Our target is a TIGR04076 family protein, with this sequence: MKEKKVIAKVIEVRGKGCDLGIKLGDEYVIDINKSDFCGWAYNAIFPYAFALKFGGSFPWEKEENTTCVACPDPYNTVVFKLTAMDE

We start from this 69-residue minibinder: GSEEERRREMMKAAVKLFEEESRKAGVSEKEIERNKRTFRLVFMYVLRKNPDVDVEEFAERYVKTLFGQ

Predicted starting complex, target first:
């Protein structure tokens, strides 16, 4: 089975904005062996990104190959849309 | 049904392999237990669309990714 590339795109920023400067529209290739953008967000993203890399799907999503994950910041929450791509 | 039974047996095999691979990687029993629930959820999301997923390959890749082995 071939692992898919997973992109996390910022689709929403709540509150006063991310203290790390993550902004609406930013995109990250999720290398689940490393996190280059935010340790908190990576911890939240990992299980969903790993599932997507292996072609997984989620019962709450109507679209395949995607889901949304919020970072754990309860005040300035960043919401990422994860999308699995065929390389 | 029989498909649900097959998925249940695949889940059992996957969890057993996750534990075995983690032990081979030197991961403590405490850390293995802490991570089993997440492993089950991730495998379930993959299995629901990929009924023929290679359980051994999945478990090895998961352990290598999570524990850096």
């Amino acid at each position: 089975m071939k692992e898919k590339k997973v992109i996390a795109k910022v689709i929403e920023v709540r509150g006063k904005g991310c203290d790390l400067g993550i902004k609406l529209g930013d995109e990250y290739v999720i290398d689940i062996n490393k996190s280059d953008f935010c340790g908190w967000a990576y911890n939240a993203i990992f299980p969903y990104a790993f599932a997507l890399k292996f072609g997984g799907s989620f019962p709450w999503e109507k679209e395949e190959n995607t889901t949304c994950v919020a970072c754990p910041d309860p005040y300035n929450t960043v919401v990422f849309k994860l999308t699995a791509m065929d390389e | 049904g029989s498909e649900e039974e097959r998925r249940r047996e695949m889940m059992k095999a996957a969890v057993k392999l996750f534990e075995e691979e983690s032990r081979k990687a030197g991961v403590s029993e405490k850390e293995i237990e802490r991570n089993k629930r997440t492993f089950r959820l991730v495998f379930m999301y993959v299995l629901r669309k990929n009924p023929d997923v290679d359980v051994e390959e999945f478990a090895e890749r998961y352990v290598k990714t999570l524990f850096g082995q």

Every structure and binding effect you will meet here is a computed prediction, and nothing has been measured.

We begin with a note on Y45V: predicted binding stays about where it is. Tyr45, on the binder's second helix, lies against the target's Ala51, Phe58, Pro59 and Trp60, and its backbone hydrogen-bonds to that of target Ser57. You might expect a small valine to be a poor substitute for that broad ring. But the candidate cannot be placed reliably on the target, so the tolerance goes unexplained. The starting sequence remains our working design.

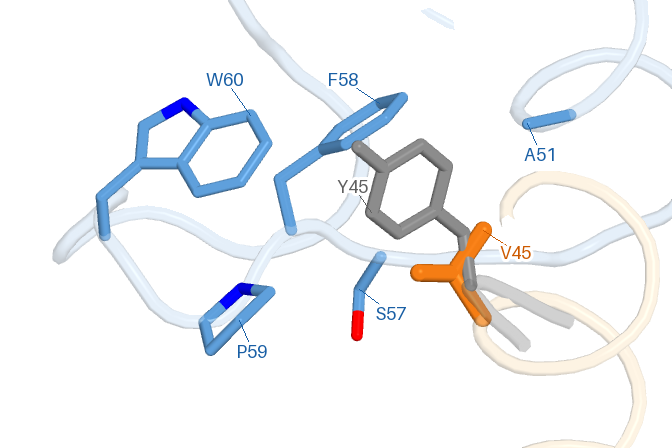
Y45V beside target Ala51, Ser57, Phe58, Pro59 and Trp60, with the old side chain gray, the new one orange and the target's residues blue. Only one of the repeated predictions is pictured each time, with dashes for its possible hydrogen bonds; some don't hold up in repeat predictions, and the text doesn't count them.

For K49Y with E57I, predicted binding to the target is lower. Binder Lys49 rests on target Ser57 and forms a salt bridge with target Glu64, while binder Glu57 only grazes target Met1. The new arrangement is uncertain. Tyrosine cannot supply lysine's positive charge, which may be the cost, though either replacement could be responsible. We keep neither.

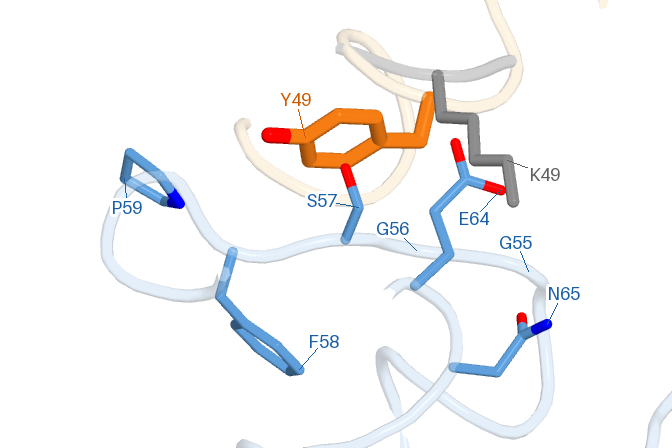
K49Y, overlaid on the earlier design's pose, near target Gly56, Ser57 and Glu64.

The modelled grip of the N50D candidate neither tightens nor loosens appreciably. Asn50, in the loop after the binder's second helix, hydrogen-bonds to the backbone of target Phe54 and Gly55. Aspartate is similar in size but lacks the amide that donates such bonds. With no dependable structure, we cannot tell whether anything compensates, and Asn50 stays.

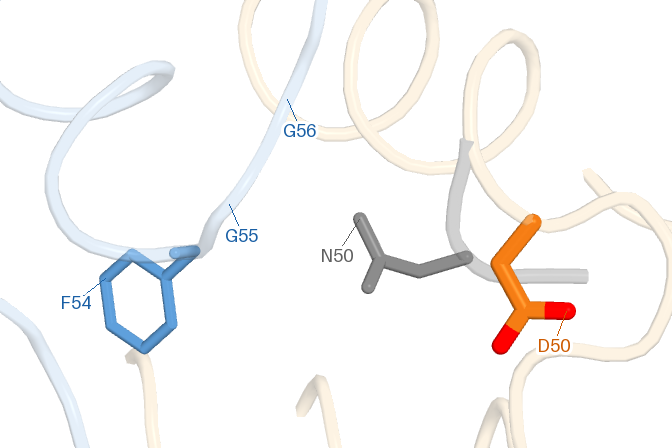
N50D with target Phe54, Gly55 and Gly56.

A note on R48M: computed binding essentially stays put. Arg48, on the binder's second helix, hydrogen-bonds to target Ser57 and leans on target Pro59. Methionine could plausibly preserve the nonpolar contact while giving up the charge, although its placement is unresolved. Arginine seems dispensable here, but the working design is unchanged.

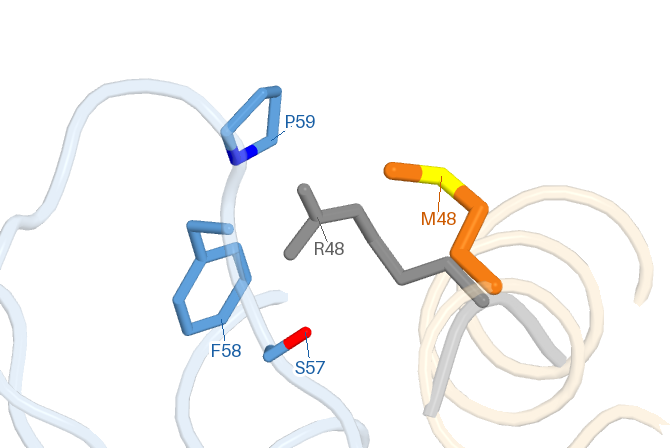
R48M alongside target Ser57, Phe58 and Pro59.

For Y62V, expected binding is roughly steady. Tyr62 reaches from the binder's third helix to the target's Phe46 and Phe50, a ring among rings. Valine is hydrophobic but much shorter, and we have no trustworthy picture of how the interface accommodates it. We retain the tyrosine.

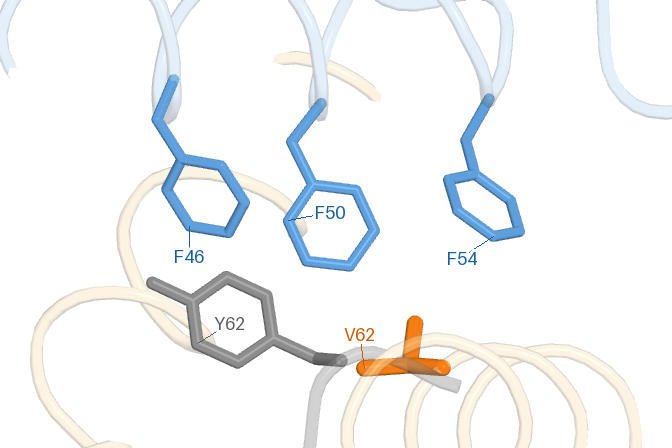
Y62V with target Phe46, Phe50 and Phe54.

With V42L and R48V together, the predicted grip loosens. Binder Val42 sits against Pro47, Phe50 and Ala51 on a target helix, where leucine may be too bulky. Meanwhile, valine at binder position 48 cannot reproduce arginine's hydrogen bond to target Ser57. The candidate has no well-defined placement, and we cannot separate the two effects. Both replacements are dropped.

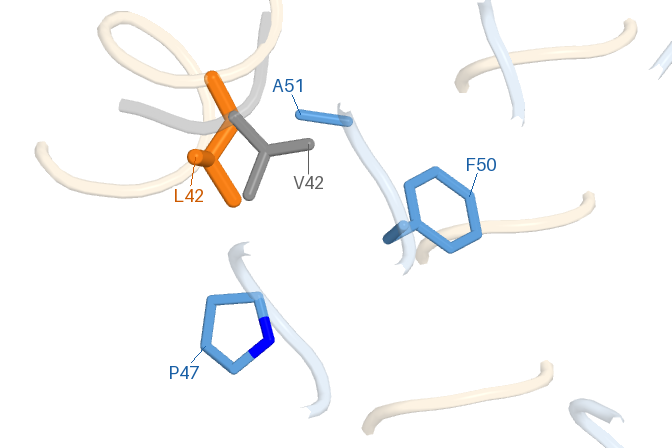
V42L next to target Pro47, Phe50 and Ala51.

Now a note on T38D: predicted binding goes up. On the binder's second helix, Thr38 touches target Pro47, whereas Asp38 touches target Phe46. Elsewhere, binder Arg48 gains packing and a backbone hydrogen bond with target Phe58. Some hydrophobic contacts disappear, including binder Val46 with target Ala51, and binder Lys49 nears the like charge of target Lys4. Aspartate is no obvious partner for a phenyl ring, so the benefit may come from a shift in how the binder sits. T38D enters the working design.

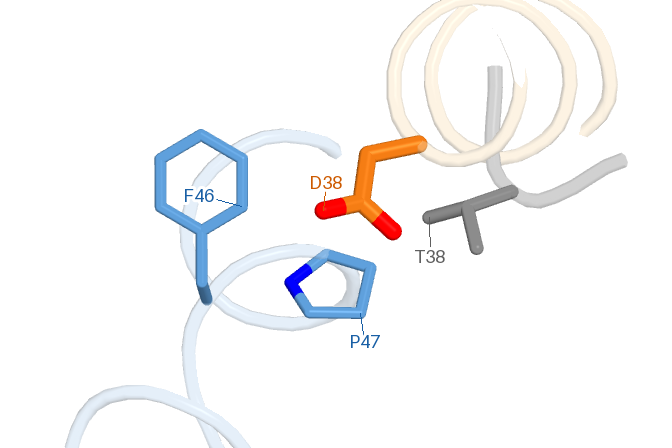
T38D with target Phe46 and Pro47.

For R48H, computed binding to the target is higher. Binder Arg48 hydrogen-bonds to target Ser57 and the backbone of target Phe58. Histidine gives up the latter bond, but bonds to both the side chain and backbone of target Ser57 and lies along the target loop from Ser57 to Pro59. Its compact, polar ring may suit that loop better than a long, flexible chain. Binder Leu41 also meets target Pro47 and binder Tyr45 meets target Tyr48, while binder Val42 leaves target Ala51. We carry R48H forward.

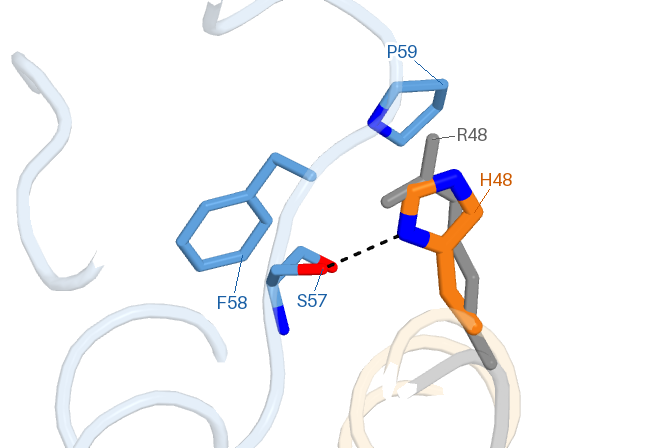
R48H beside target Ser57, Phe58 and Pro59.

The predicted grip of the L41A candidate loosens sharply. Leu41, on the binder's second helix, covers the nonpolar ring of target Pro47. Alanine's methyl group probably cannot reach that far, though this is an inference, since no reliable bound arrangement emerges. Leu41 stays.

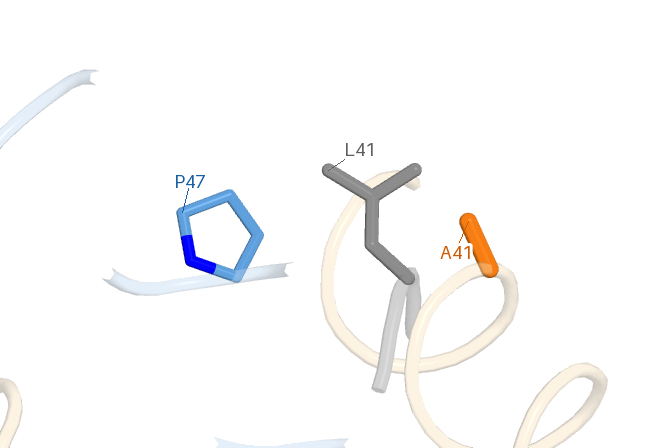
L41A with target Pro47.

A note on F58L with L66F, both in the binder's third helix: modelled binding goes far down. At binder position 58, leucine keeps the contact with target Phe54 and adds target Met1. At position 66, phenylalanine keeps target Ile32 and Phe46 and adds target Phe50, which binder Tyr62 no longer touches. The larger ring may displace its neighbour, but these contacts do not readily explain so large a drop. We adopt neither replacement.

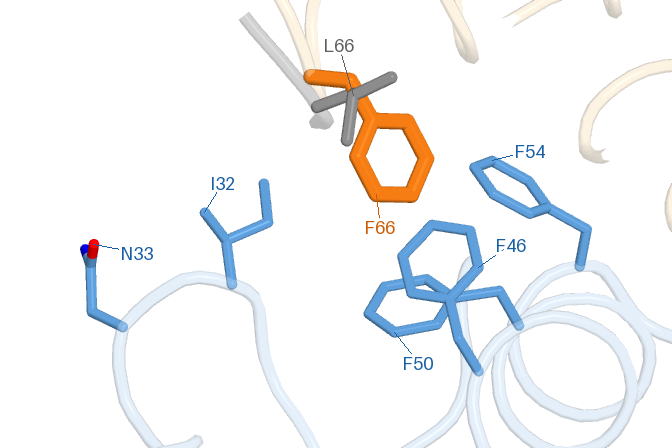
L66F among target Ile32, Phe46, Phe50 and Phe54.

For H48K with K49E, predicted binding is much lower. Binder Lys48 makes no lasting contact with the target, so histidine's packing and hydrogen bonds are gone. Binder Glu49 still lies on target Gly56 and Ser57, and even hydrogen-bonds to the serine, but it puts a negative charge beside target Glu64, where lysine had a salt bridge. Binder Tyr45 also loses target Tyr48. Both replacements plausibly hurt, and both are set aside.

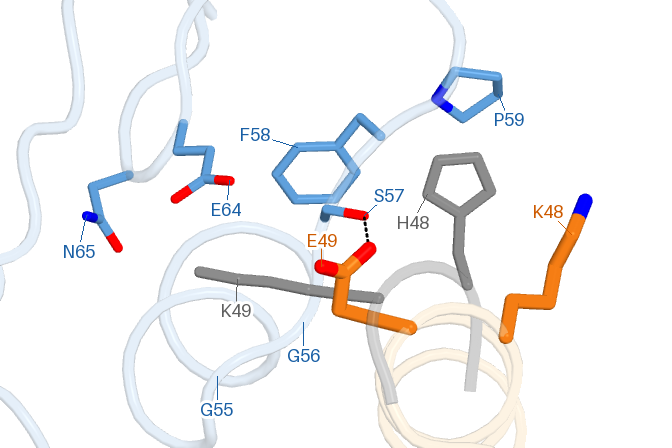
H48K and K49E near target Gly56, Ser57, Phe58, Pro59 and Glu64.

The computed grip of the L41R candidate loosens greatly. Like leucine, binder Arg41 touches target Pro47. It also adds a hydrogen bond to target Tyr48, and binder Val42 regains target Ala51, so the contacts alone would mislead us. Perhaps partly burying a charge costs more than the bond repays. Taken with the alanine result, this suggests that the position needs both reach and nonpolar character. We keep leucine.

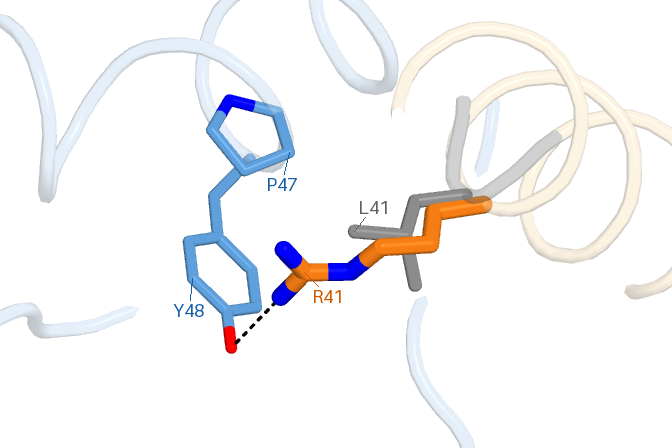
L41R with target Pro47 and Tyr48.

A note on V42M: expected binding falls steeply. Binder Val42 fits against target Pro47 and Phe50, while the methionine candidate finds no convincing placement. Leucine here was also part of an unfavorable pair, so the space between the binder and target helices may suit only a compact side chain. Val42 remains.

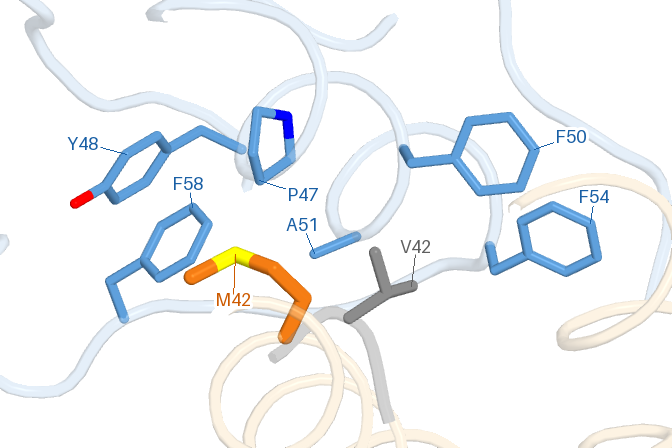
V42M amid target Pro47, Tyr48, Phe50, Ala51, Phe54 and Phe58.

For M44K, predicted binding to the target is higher. Neither methionine nor lysine at this position on the binder's second helix makes a persistent target contact. Elsewhere, binder Arg61, Tyr62 and Leu66 lose packing against target Glu3, Phe50 and Phe46, respectively, which hardly explains a gain. Lysine may simply be better suited to a site facing water. M44K joins the working design.

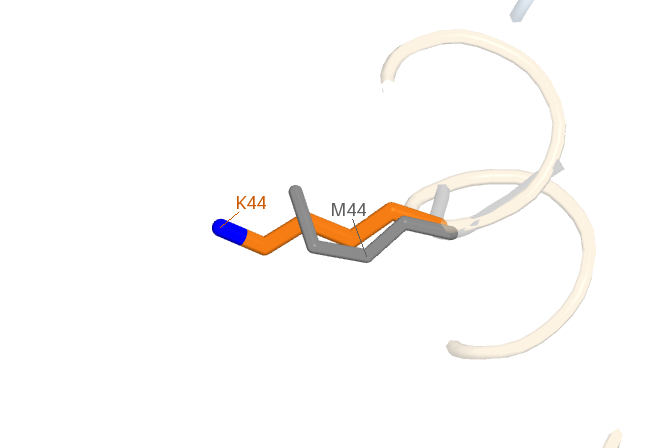
M44K, with no target residue close enough to be drawn.

With L66F on its own, the modelled grip loosens. Binder Leu66 now only brushes target Ile32 and Phe46, whereas phenylalanine presses on both and on target Phe50 and Phe54. The surroundings rearrange: among other shifts, binder Val42 and Arg61 gain target Phe54 as binder Tyr62 loses it, and binder Glu57 loses a hydrogen bond to the backbone of target Met1. As in the earlier pair, the ring may make its contacts at its neighbours' expense. We stay with Leu66.

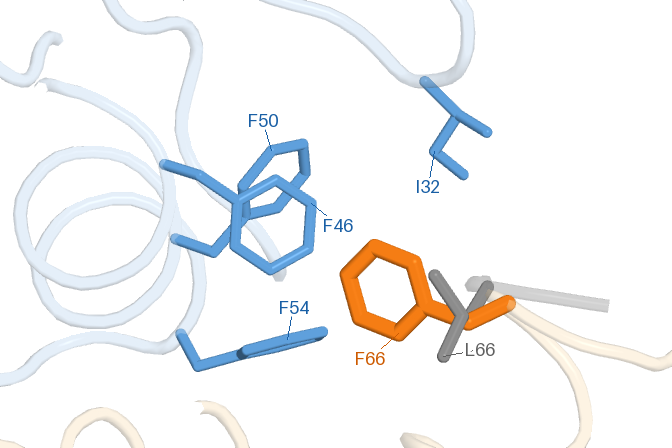
L66F beside target Ile32, Phe46, Phe50 and Phe54.

A note on V46A: predicted binding goes down a long way. Val46, on the binder's second helix, rests against the ring of target Phe54. Trimming it to alanine probably leaves a gap in that hydrophobic packing, although the candidate's structure is too uncertain to confirm it. The valine is retained.

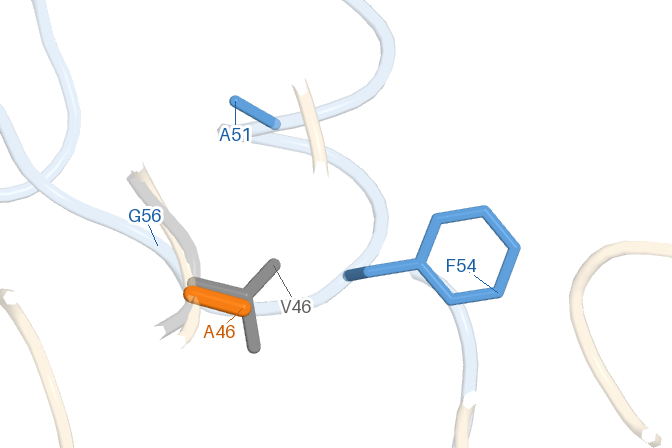
V46A, overlaid on the earlier design's pose, with target Ala51, Phe54 and Gly56.

For G1N with E4R, computed binding is higher. These positions lie at the binder's amino terminus and in its first helix, and neither holds a target contact before or after. At the interface, binder Tyr45 loses its packing on target Tyr48 and Ala51, so the contacts do not account for the gain. An indirect effect on charge or helix stability is possible, and we cannot credit either replacement alone. Both are carried forward.

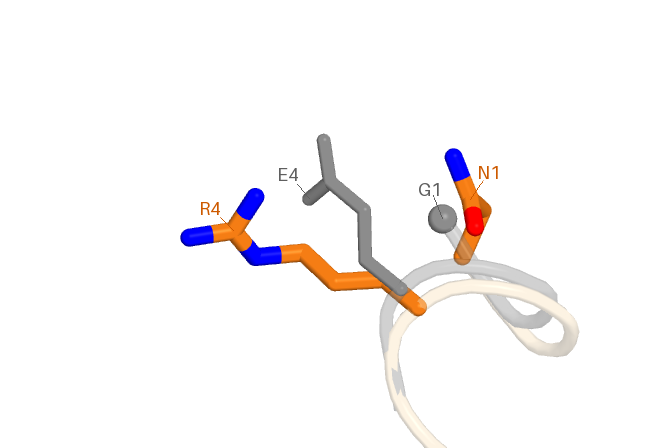
G1N and E4R, with no target residue near enough to be drawn.

That candidate is the best overall. It carries G1N, E4R, T38D, M44K and R48H, has a confidently modelled interface, and is predicted to bind far better than the starting design.

Here is its sequence: NSERERRREMMKAAVKLFEEESRKAGVSEKEIERNKRDFRLVFKYVLHKNPDVDVEEFAERYVKTLFGQ

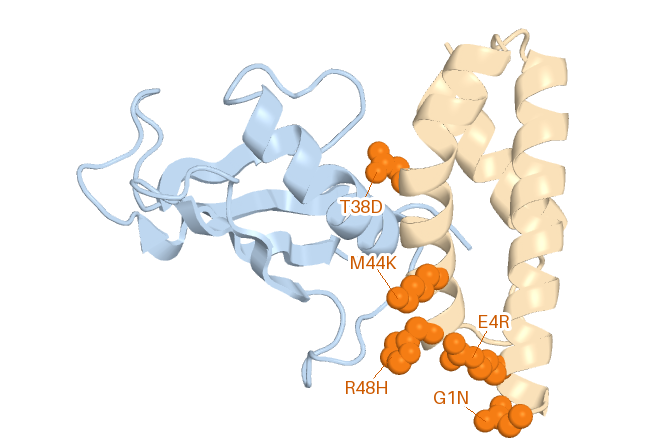
The whole final complex, with the target pale blue, the binder pale orange and the side chains that differ from the start as orange spheres.

So what does this target want from a binder? The predictions favor, above all, closely fitted hydrophobic side chains on the binder's second helix: Leu41 on target Pro47, Val42 on target Pro47 and Phe50, and Val46 on target Phe54. Nearby, they prefer aspartate to threonine at binder position 38, beside target Phe46.

Along the target's loop, they favor a compact histidine at binder position 48, which in the final model packs from target Ser57 to Pro59 without its earlier hydrogen bonds. They also appear to favor a positive charge at binder position 49, opposite target Glu64, though that evidence comes from paired replacements. Binder Tyr45, Asn50 and Tyr62 all touch the target, yet each tolerates the one replacement tried in the starting design.

On the binder's third helix, Phe58, Tyr62, Thr65 and Leu66 cover the target's Phe46, Phe50 and Phe54, while binder Arg61 pairs with target Glu3. Away from the interface, the favored replacements make the binder more positive, for reasons the contacts leave open.

The predictions argue against shrinking binder position 41 or 46 to alanine, putting arginine at 41, enlarging 42 or 66, and probably placing an acid opposite target Glu64. On this surface, they reward a side chain of suitable size and chemistry more reliably than one that simply touches more of the target.